The target was a eukaryotic peptidyl-prolyl cis-trans isomerase, an enzyme that speeds rotation about the peptide bond preceding proline. Its site combined charged loops with a neighbouring hydrophobic patch, and the binder was a nanobody, numbered here sequentially rather than by an antibody scheme.

Target sequence: MGKENMKGGKNTGSSADGGKKGKDTSGGSGYTKVKVRHILCEKLSRALEALEKIKAGESFANVARDYSEDKARSGGDLGWVTRGAMVGEFSEKAFALPKGGMTQEPVKTKFGYHIIFVEDKQ

Starting nanobody: QVQLVESGGGLVQPGGSLRLSCAASGFTFSRYVMSWVRQAPGEGFEWVSSILLSGSVYDGDSAKGRFTTSRDDAKNTLYLQMSNLQPEDTGVYYCATGSPALPPDQYDSWGQGTQVTVSS

The predicted pose of the binder on its target:
């Protein structure tokens, strides 16, 4: 089955300056988990259409049901995921978002294009 | 209630072929991304392929050019046709559901696996 990875204290990022802006290479935010939803589309045009509907006021979950190749029935819900658990570009974009934030452009992975929404961070 | 049952494994010589099947029940098969994952003795899980709701197939490096993944939604069955098998393909092959945005060890449901052994 899966395994649990629990970490206590850390040296990385303990001296981080929370006031600086810009994306650091690693550990800059200090968050270890994000609660995320996503919409996966194989084609860019479909992902852009989904993104426009959300920007126009449709709920992320409803657009996911209509557009997503993944987790559509659950409104795109991936639950709580750790930084190392997601595919690279997805993970980097997800952890860069604030709580309540969403990607403003589709994120490319091997499987197509993702729109990512961060519900919460820890 | 979700059940995934793999079959079709066995012993083959290098260069041989096998066709694996995964019978699914307990969920609406056609609405889920399905994946093949393998594990060689003493190693972690290796993603083999995923097939999306559209029927589009995405292959891992080990599968490209040799393995073909398909699904039959009317029969709730996922297939893996393997050809030109080599000893490094030896392992347990699992059928699983889960998001392709996550690594295999976080997939939602797994079958018990079917053994494939490639040996001269």
């Amino acid at each position: 089955m899966g395994k649990e990875n629990m970490k206590g204290g850390k040296n990385t990022g303990s001296s981080a300056d929370g006031g600086k802006k810009g994306k650091d290479t690693s550990g800059g935010s200090g968050y270890t988990k994000v609660k995320v939803r996503h919409i996966l589309c194989e084609k860019l045009s479909r992902a852009l259409e989904a993104l426009e509907k959300i920007k126009a006021g449709e709920s992320f979950a409803n657009v996911a049901r209509d557009y997503s190749e993944d987790k559509a029935r659950s409104g795109g819900d991936l639950g709580w995921v750790t930084r190392g658990a997601m595919v690279g570009e997805f993970s980097e974009k997800a952890f860069a978002l604030p709580k309540g934030g969403m990607t403003q452009e589709p994120v490319k992975t091997k499987f197509g294009y993702h729109i990512i929404f961060v519900e919460d961070k820890q | 209630q979700v059940q995934l049952v793999e079959s079709g494994g066995g012993l083959v010589q290098p260069g041989g072929s096998l066709r694996l099947s995964c019978a699914a029940s307990g969920f609406t098969f056609s609405r889920y991304v399905m994946s093949w994952v393998r594990q060689a003795p003493g190693e972690g899980f290796e993603w083999v392929s995923s097939i999306l709701l559209s029927g589009s197939v995405y292959d891992g490096d080990s599968a490209k050019g040799r393995f073909t993944t398909s699904r039959d939604d009317a029969k709730n069955t996922l297939y893996l046709q393997m050809s030109n098998l080599q000893p490094e393909d030896t392992g347990v092959y699992y059928c699983a559901t889960g998001s392709p945005a996550l690594p295999p060890d976080q997939y939602d449901s797994w079958g018990q696996g079917t053994q494939v052994t490639v040996s001269s």

At the outset, the nanobody's CDR1 lay beside target R73, and CDR2 met the acidic E42 and E69. CDR3 ran from target D70 and K71 across V81, A85, V87, F90 and F111, while framework W47 rested on target K110 and F111. All structures and outcomes here came from a prediction model and may not reflect real binding.

## Step 1: R31->D

Binder R31, in CDR1, lay against target R73, placing like charges close together. The prediction for R31->D: a much better binder.

D31 formed a salt bridge with R73, and further packing appeared, including binder P100 on target L40. Turning repulsion into attraction probably explained the gain. This became the best design so far.

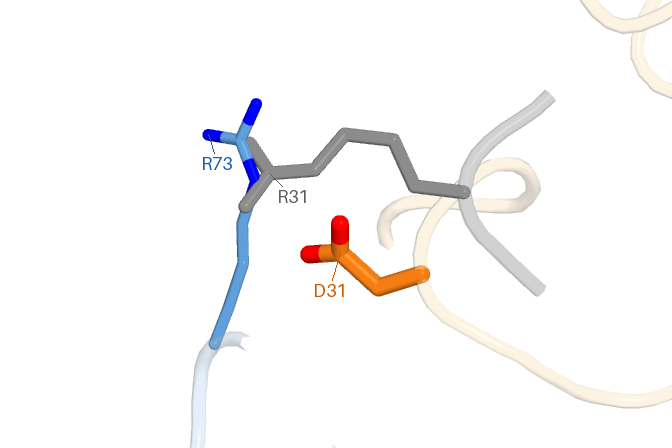
R31->D beside target R73, with the old side chain in gray, the new in orange and target residues in blue. Here and below, any dashes link polar atoms that lie close in one sampled model; only those that persist from model to model count as bonds in the text.

## Step 2: P100->F

Binder P100, in CDR3, nestled against target L40, D70 and F111. P100->F seemed to diminish predicted affinity sharply.

The model could not place the variant reliably, so its contacts were unknown. Phenylalanine may have been too bulky, or the loop may have needed proline's rigidity. P100 was retained.

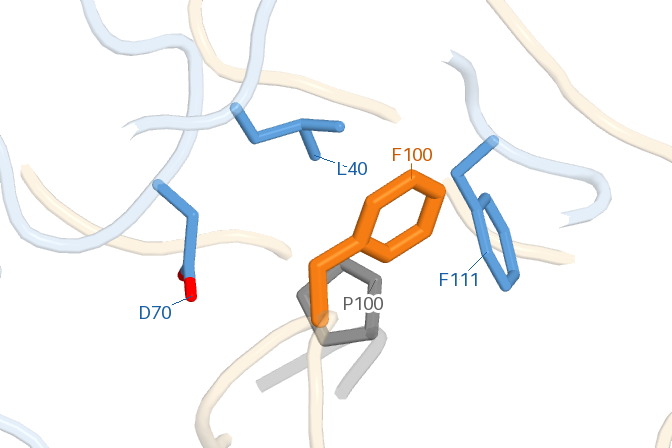
P100->F laid onto the earlier pose, with target L40, D70 and F111.

## Step 3: T28->D, D105->E, Q106->N

Binder T28 in CDR1 and D105 in CDR3 had no lasting contact with the target, while Q106 touched target A85. The sequence containing T28->D, D105->E and Q106->N was predicted to bind more tightly.

D28 took over the salt bridge to target R73, and binder S30 hydrogen-bonded to that arginine. D31 now bonded backbone to backbone with target K71, which lost its salt bridge to binder D108. N106 still touched A85, and E105 remained unengaged. The reorganized CDR1 contacts were a plausible cause, though no swap was tested alone. All three were carried forward.

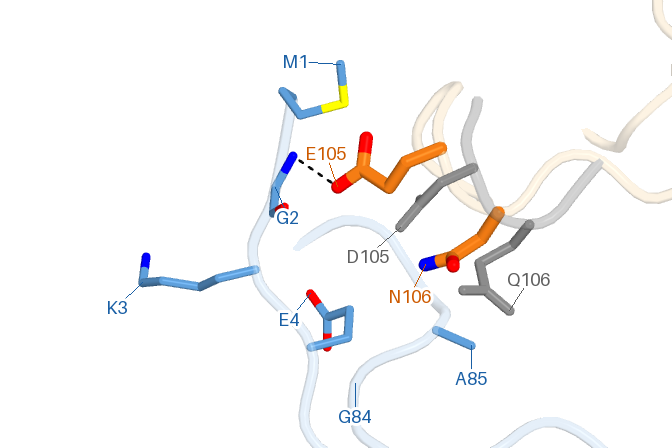
Q106->N and D105->E, with target G84, A85 and the N-terminal M1 to E4.

## Step 4: Y58->D

Binder Y58, in CDR2, hydrogen-bonded to target E42 and leaned on both E42 and F111. The prediction for Y58->D: a much worse binder.

D58 kept contact with F111 but not E42, and binder L52 also lost its hold on E42. The swap removed a ring and a hydrogen-bond donor while bringing negative charge near a glutamate, all probably costly. The tyrosine stayed.

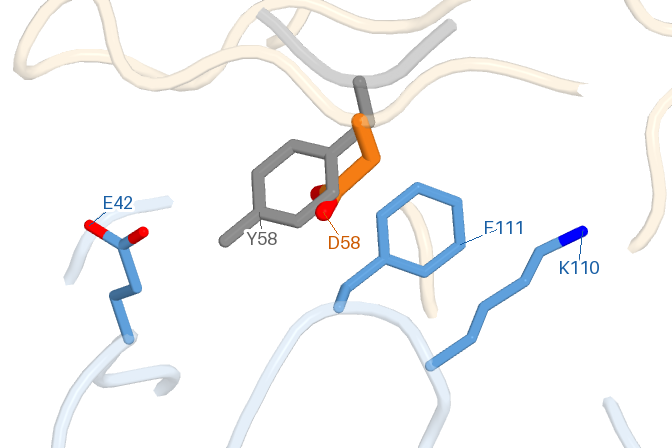
Y58->D with target E42, K110 and F111.

## Step 5: A101->F

Binder A101, in CDR3, made a backbone-to-backbone hydrogen bond with target V87 and touched F90. A101->F seemed to lower predicted affinity greatly.

F101 preserved that bond and reached target H38, L78, V87, F90, F111 and H114. However, the nanobody shifted, breaking the contacts of binder S30 with target R73 and binder D31 with target K71. The ring apparently fitted only by displacing the rest of the binder. The swap was dropped.

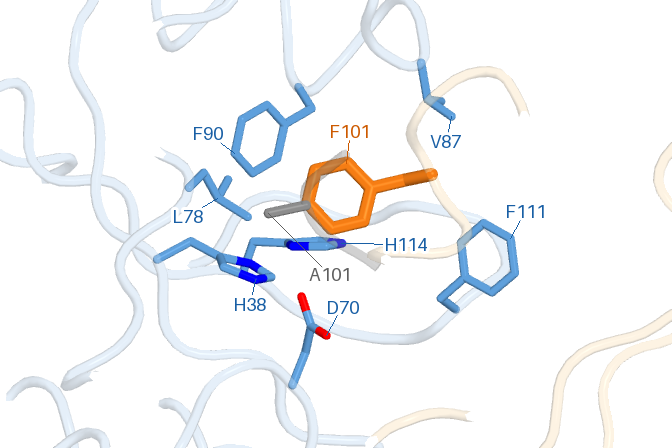
A101->F with the old binder laid onto the new pose, among target H38, L78, V87, F90, F111 and H114.

## Step 6: D31->E, L53->E, E105->T

Binder D31 hydrogen-bonded along the target loop from K71 to S74. In CDR2, L53 bonded through its backbone to target E69 and lay against E69 and D70, while binder E105 had no regular partner. The sequence containing D31->E, L53->E and E105->T was predicted to bind far more loosely.

No dependable pose emerged. E53 may have been repelled by its acidic neighbours, and E31 may have been too long for aspartate's hydrogen bonds, but the effects could not be separated. None of the swaps was kept.

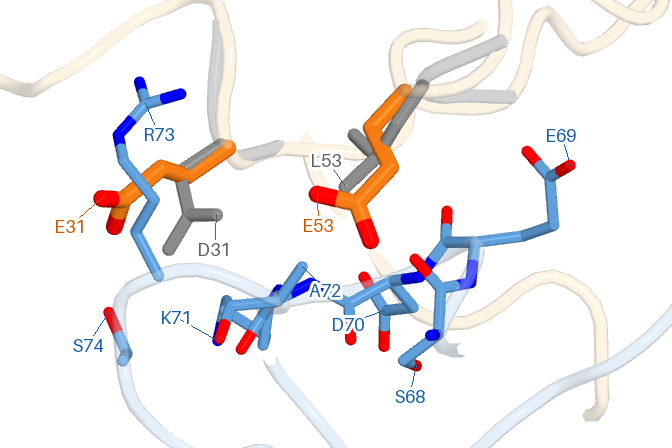
D31->E and L53->E laid onto the earlier pose, along target S68 to S74.

## Step 7: S50->Y

Binder S50, in CDR2, sat against target F111. The prediction for S50->Y: a substantially worse binder.

Y50 still touched F111, but the pose moved. As in step 5, binder S30 lost its bond to target R73 and binder D31 let go of target K71, although new contacts formed elsewhere. There was probably too little room for a ring, and serine remained.

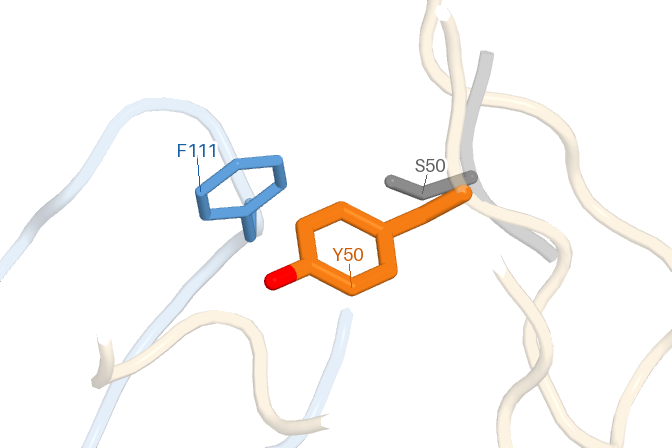
S50->Y beside target F111, with both side chains shown.

## Step 8: D31->N, V33->A, N106->L

Binder D31 held the target's K71 to S74 loop, binder V33 rested on target D70, and binder N106 touched target A85. Together, D31->N, V33->A and N106->L seemed to diminish predicted affinity.

The nanobody adopted a different pose. N31 only grazed target S68 and E69, while A33 and L106 made backbone hydrogen bonds to target E69 and K71, respectively. Losing the charge at position 31 may have released CDR1, though the other swaps could have contributed. The set was discarded.

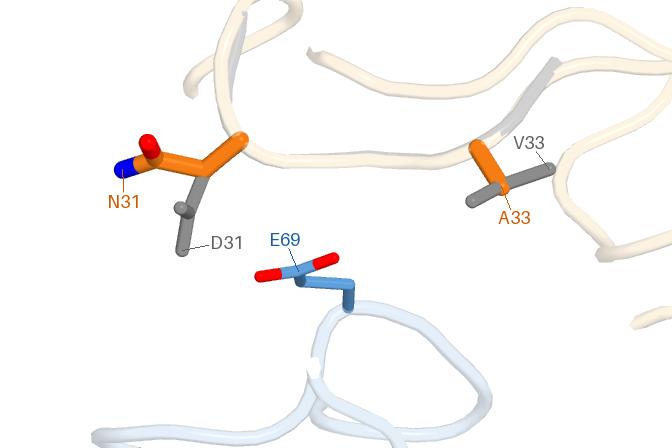
D31->N and V33->A near target E69, with the old binder laid onto the new pose.

## Step 9: Y58->W

Binder Y58 lay against target E42 and F111, hydrogen-bonding to the glutamate. The sequence containing Y58->W was predicted to bind more loosely.

W58 maintained these interactions and also reached target K110, so the contacts did not explain the decline. It fared less badly than aspartate, perhaps because it preserved a ring and a donor. Y58 was retained.

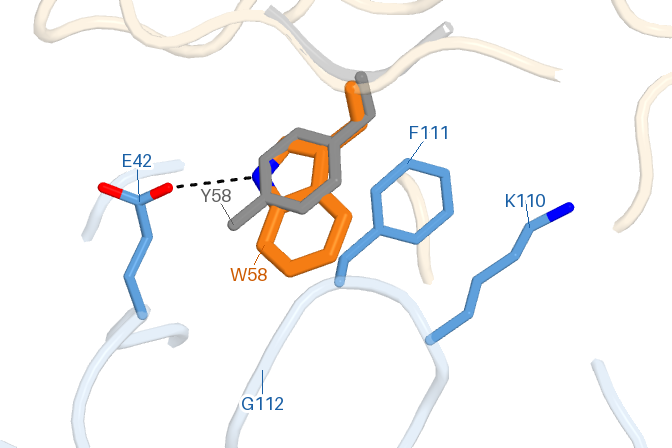
Y58->W with target E42, K110, F111 and G112.

## Step 10: P103->R

Binder P103, in CDR3, rested on target M86 and V87. The prediction for P103->R: a much better binder.

R103 bonded backbone to backbone with target A85, hydrogen-bonded to the backbone of M86 and stayed against V87. Proline has no backbone NH, so replacing it supplied a donor, along with a long polar side chain. The benefit probably came from hydrogen bonding, as no salt bridge appeared. This became the best design so far.

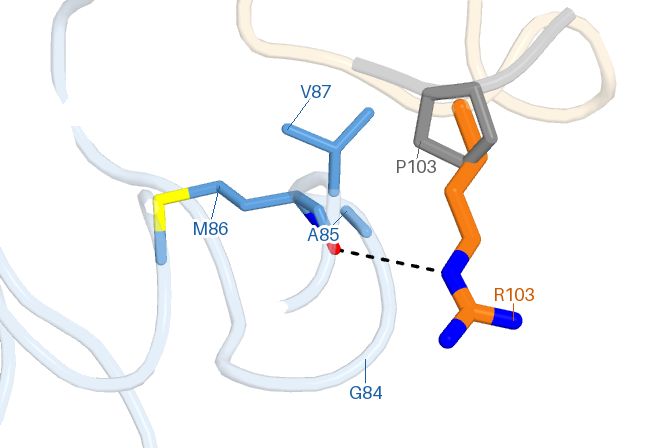
P103->R beside target G84, A85, M86 and V87.

## Step 11: L53->R, S54->P, Y58->A

In CDR2, binder L53 and S54 hydrogen-bonded to target E69, L53 also touched D70, and Y58 engaged target E42 and F111. The combination of L53->R, S54->P and Y58->A seemed to weaken predicted affinity.

R53 formed salt bridges with E42 and E69, but P54 had no stable contact and A58 kept only F111. Target R73 traded binder D28 and S30 for a salt bridge with D31. The new charge pairs apparently could not repay the lost hydrogen bonds, and the swaps were set aside.

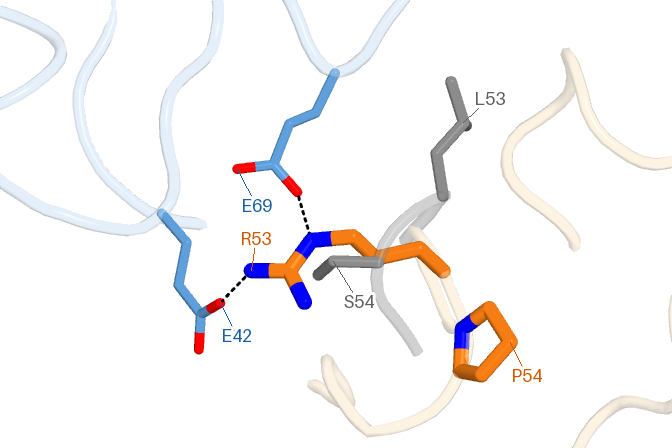
L53->R and S54->P near target E42 and E69, with the old binder laid onto the new pose.

## Step 12: S99->T, R103->S, N106->D

In CDR3, binder S99 hydrogen-bonded to target H38 and D70, R103 followed target A85 to V87, and N106 touched A85. The sequence containing S99->T, R103->S and N106->D was predicted to bind far more loosely.

T99 kept serine's bonds and also touched target L78, while D106 stayed on A85. S103 retained the backbone bond to A85 but lost M86 and V87. This suggested that arginine's side chain mattered, although the accompanying swaps left that unproven. None was carried forward.

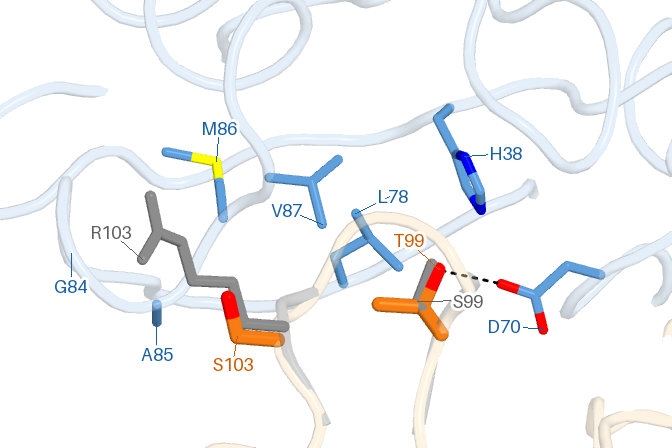
R103->S and S99->T with the old binder laid onto the new pose, near target H38, D70, L78 and G84 to V87.

## Step 13: S99->K

The hydroxyl of binder S99 lay within hydrogen-bonding reach of target H38 and D70. The prediction for S99->K: a markedly worse binder.

The pose shifted, and K99 lost both partners, instead touching target L78 and bonding to its backbone. Although its charge complemented D70, lysine was probably too long to pair with it. S99 stayed.

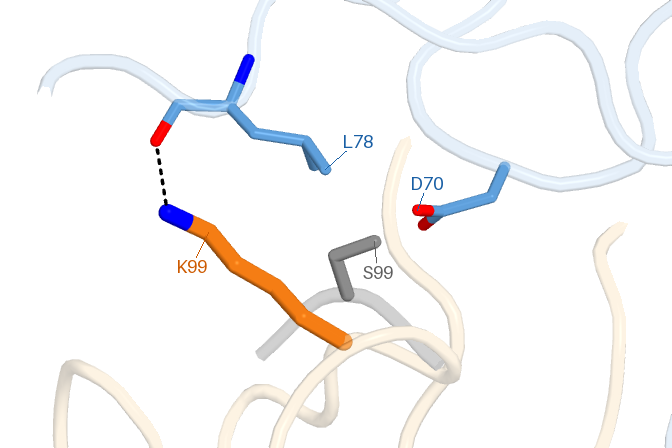
S99->K near target D70 and L78, with the old binder laid onto the new pose.

## Step 14: A101->R

Binder A101 touched target F90 and paired with the backbone of V87. A101->R seemed to reduce predicted affinity severely.

R101 kept the backbone bond but lay against target L78 instead of F90. Binder S99 lost its bonds to target H38 and D70, and binder P100 left D70. As with phenylalanine, bulk here apparently disturbed other contacts. The swap was rejected.

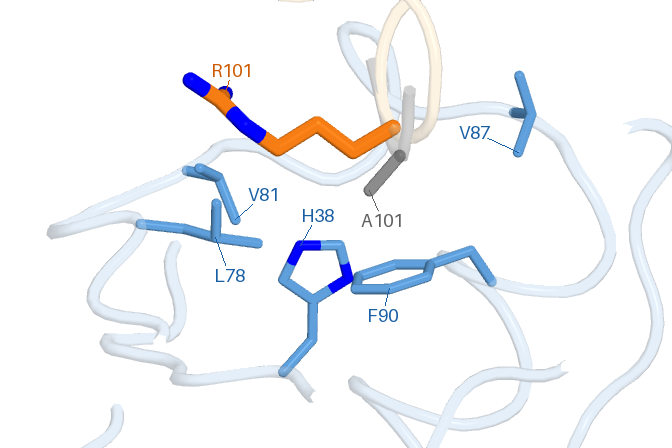
A101->R among target H38, L78, V81, V87 and F90.

## Step 15: S50->K, A101->Y, L102->W

Binder S50 touched target F111, A101 met target V87 and F90, and its CDR3 neighbour L102 rested on target A85. The sequence containing S50->K, A101->Y and L102->W was predicted to bind much more loosely.

K50 remained on F111, Y101 added target T109 and F111, and W102 lay on target V81. Meanwhile, binder S99 lost target H38, and binder P100 lost target L40 and D70. Crowding was a likely cause, consistent with the single swaps at 50 and 101, though the tryptophan's share was unknown. These swaps were not adopted.

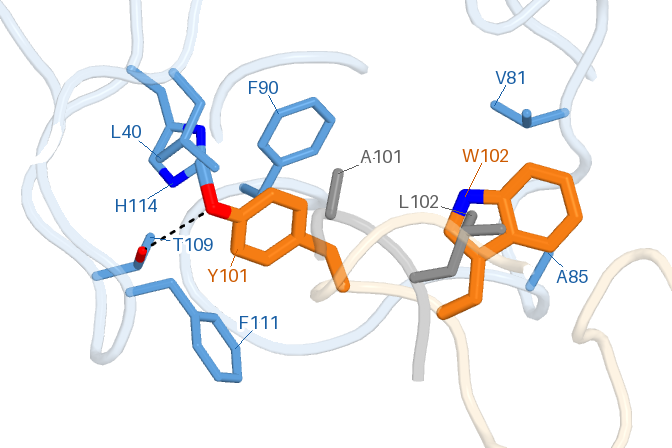
A101->Y and L102->W with target L40, V81, A85, F90, T109, F111 and H114.

## The resulting design

The overall best came from step 10 and carried T28->D, R31->D, P103->R, D105->E and Q106->N. It was predicted to bind far better than the starting nanobody, with a confidently modelled interface.

Final sequence: QVQLVESGGGLVQPGGSLRLSCAASGFDFSDYVMSWVRQAPGEGFEWVSSILLSGSVYDGDSAKGRFTTSRDDAKNTLYLQMSNLQPEDTGVYYCATGSPALRPENYDSWGQGTQVTVSS

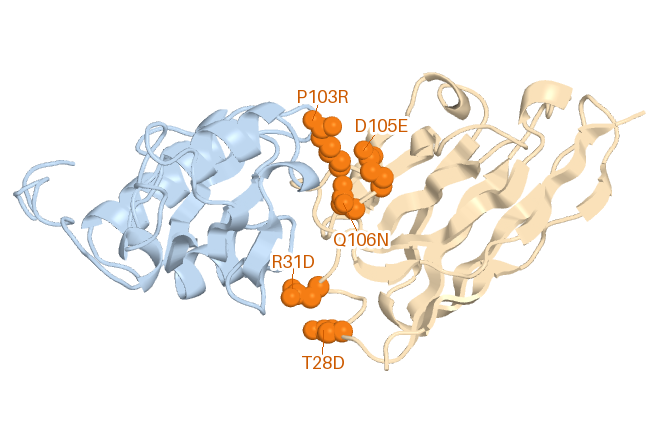
The final complex, with the target in pale blue, the binder in pale orange and the changed side chains as orange spheres.

The predictions favored an acidic CDR1 against the target's K71 to S74 loop, with aspartate at binder position 31 and, less certainly, at 28. In CDR2, they favored keeping L53 and S54 on target E69, and tyrosine at 58 against target E42 and F111. In CDR3, they favored serine at 99 for target H38 and D70, proline at 100, alanine at 101 beside target V87 and F90, and arginine at 103 along target A85 to V87.

They disfavored positive charge at binder position 31, acid near target E42, and large side chains at binder positions 50 and 99 to 101. Compact residues in that centre, flanked by well-placed hydrogen bonds and complementary charge, gave the best predicted binding.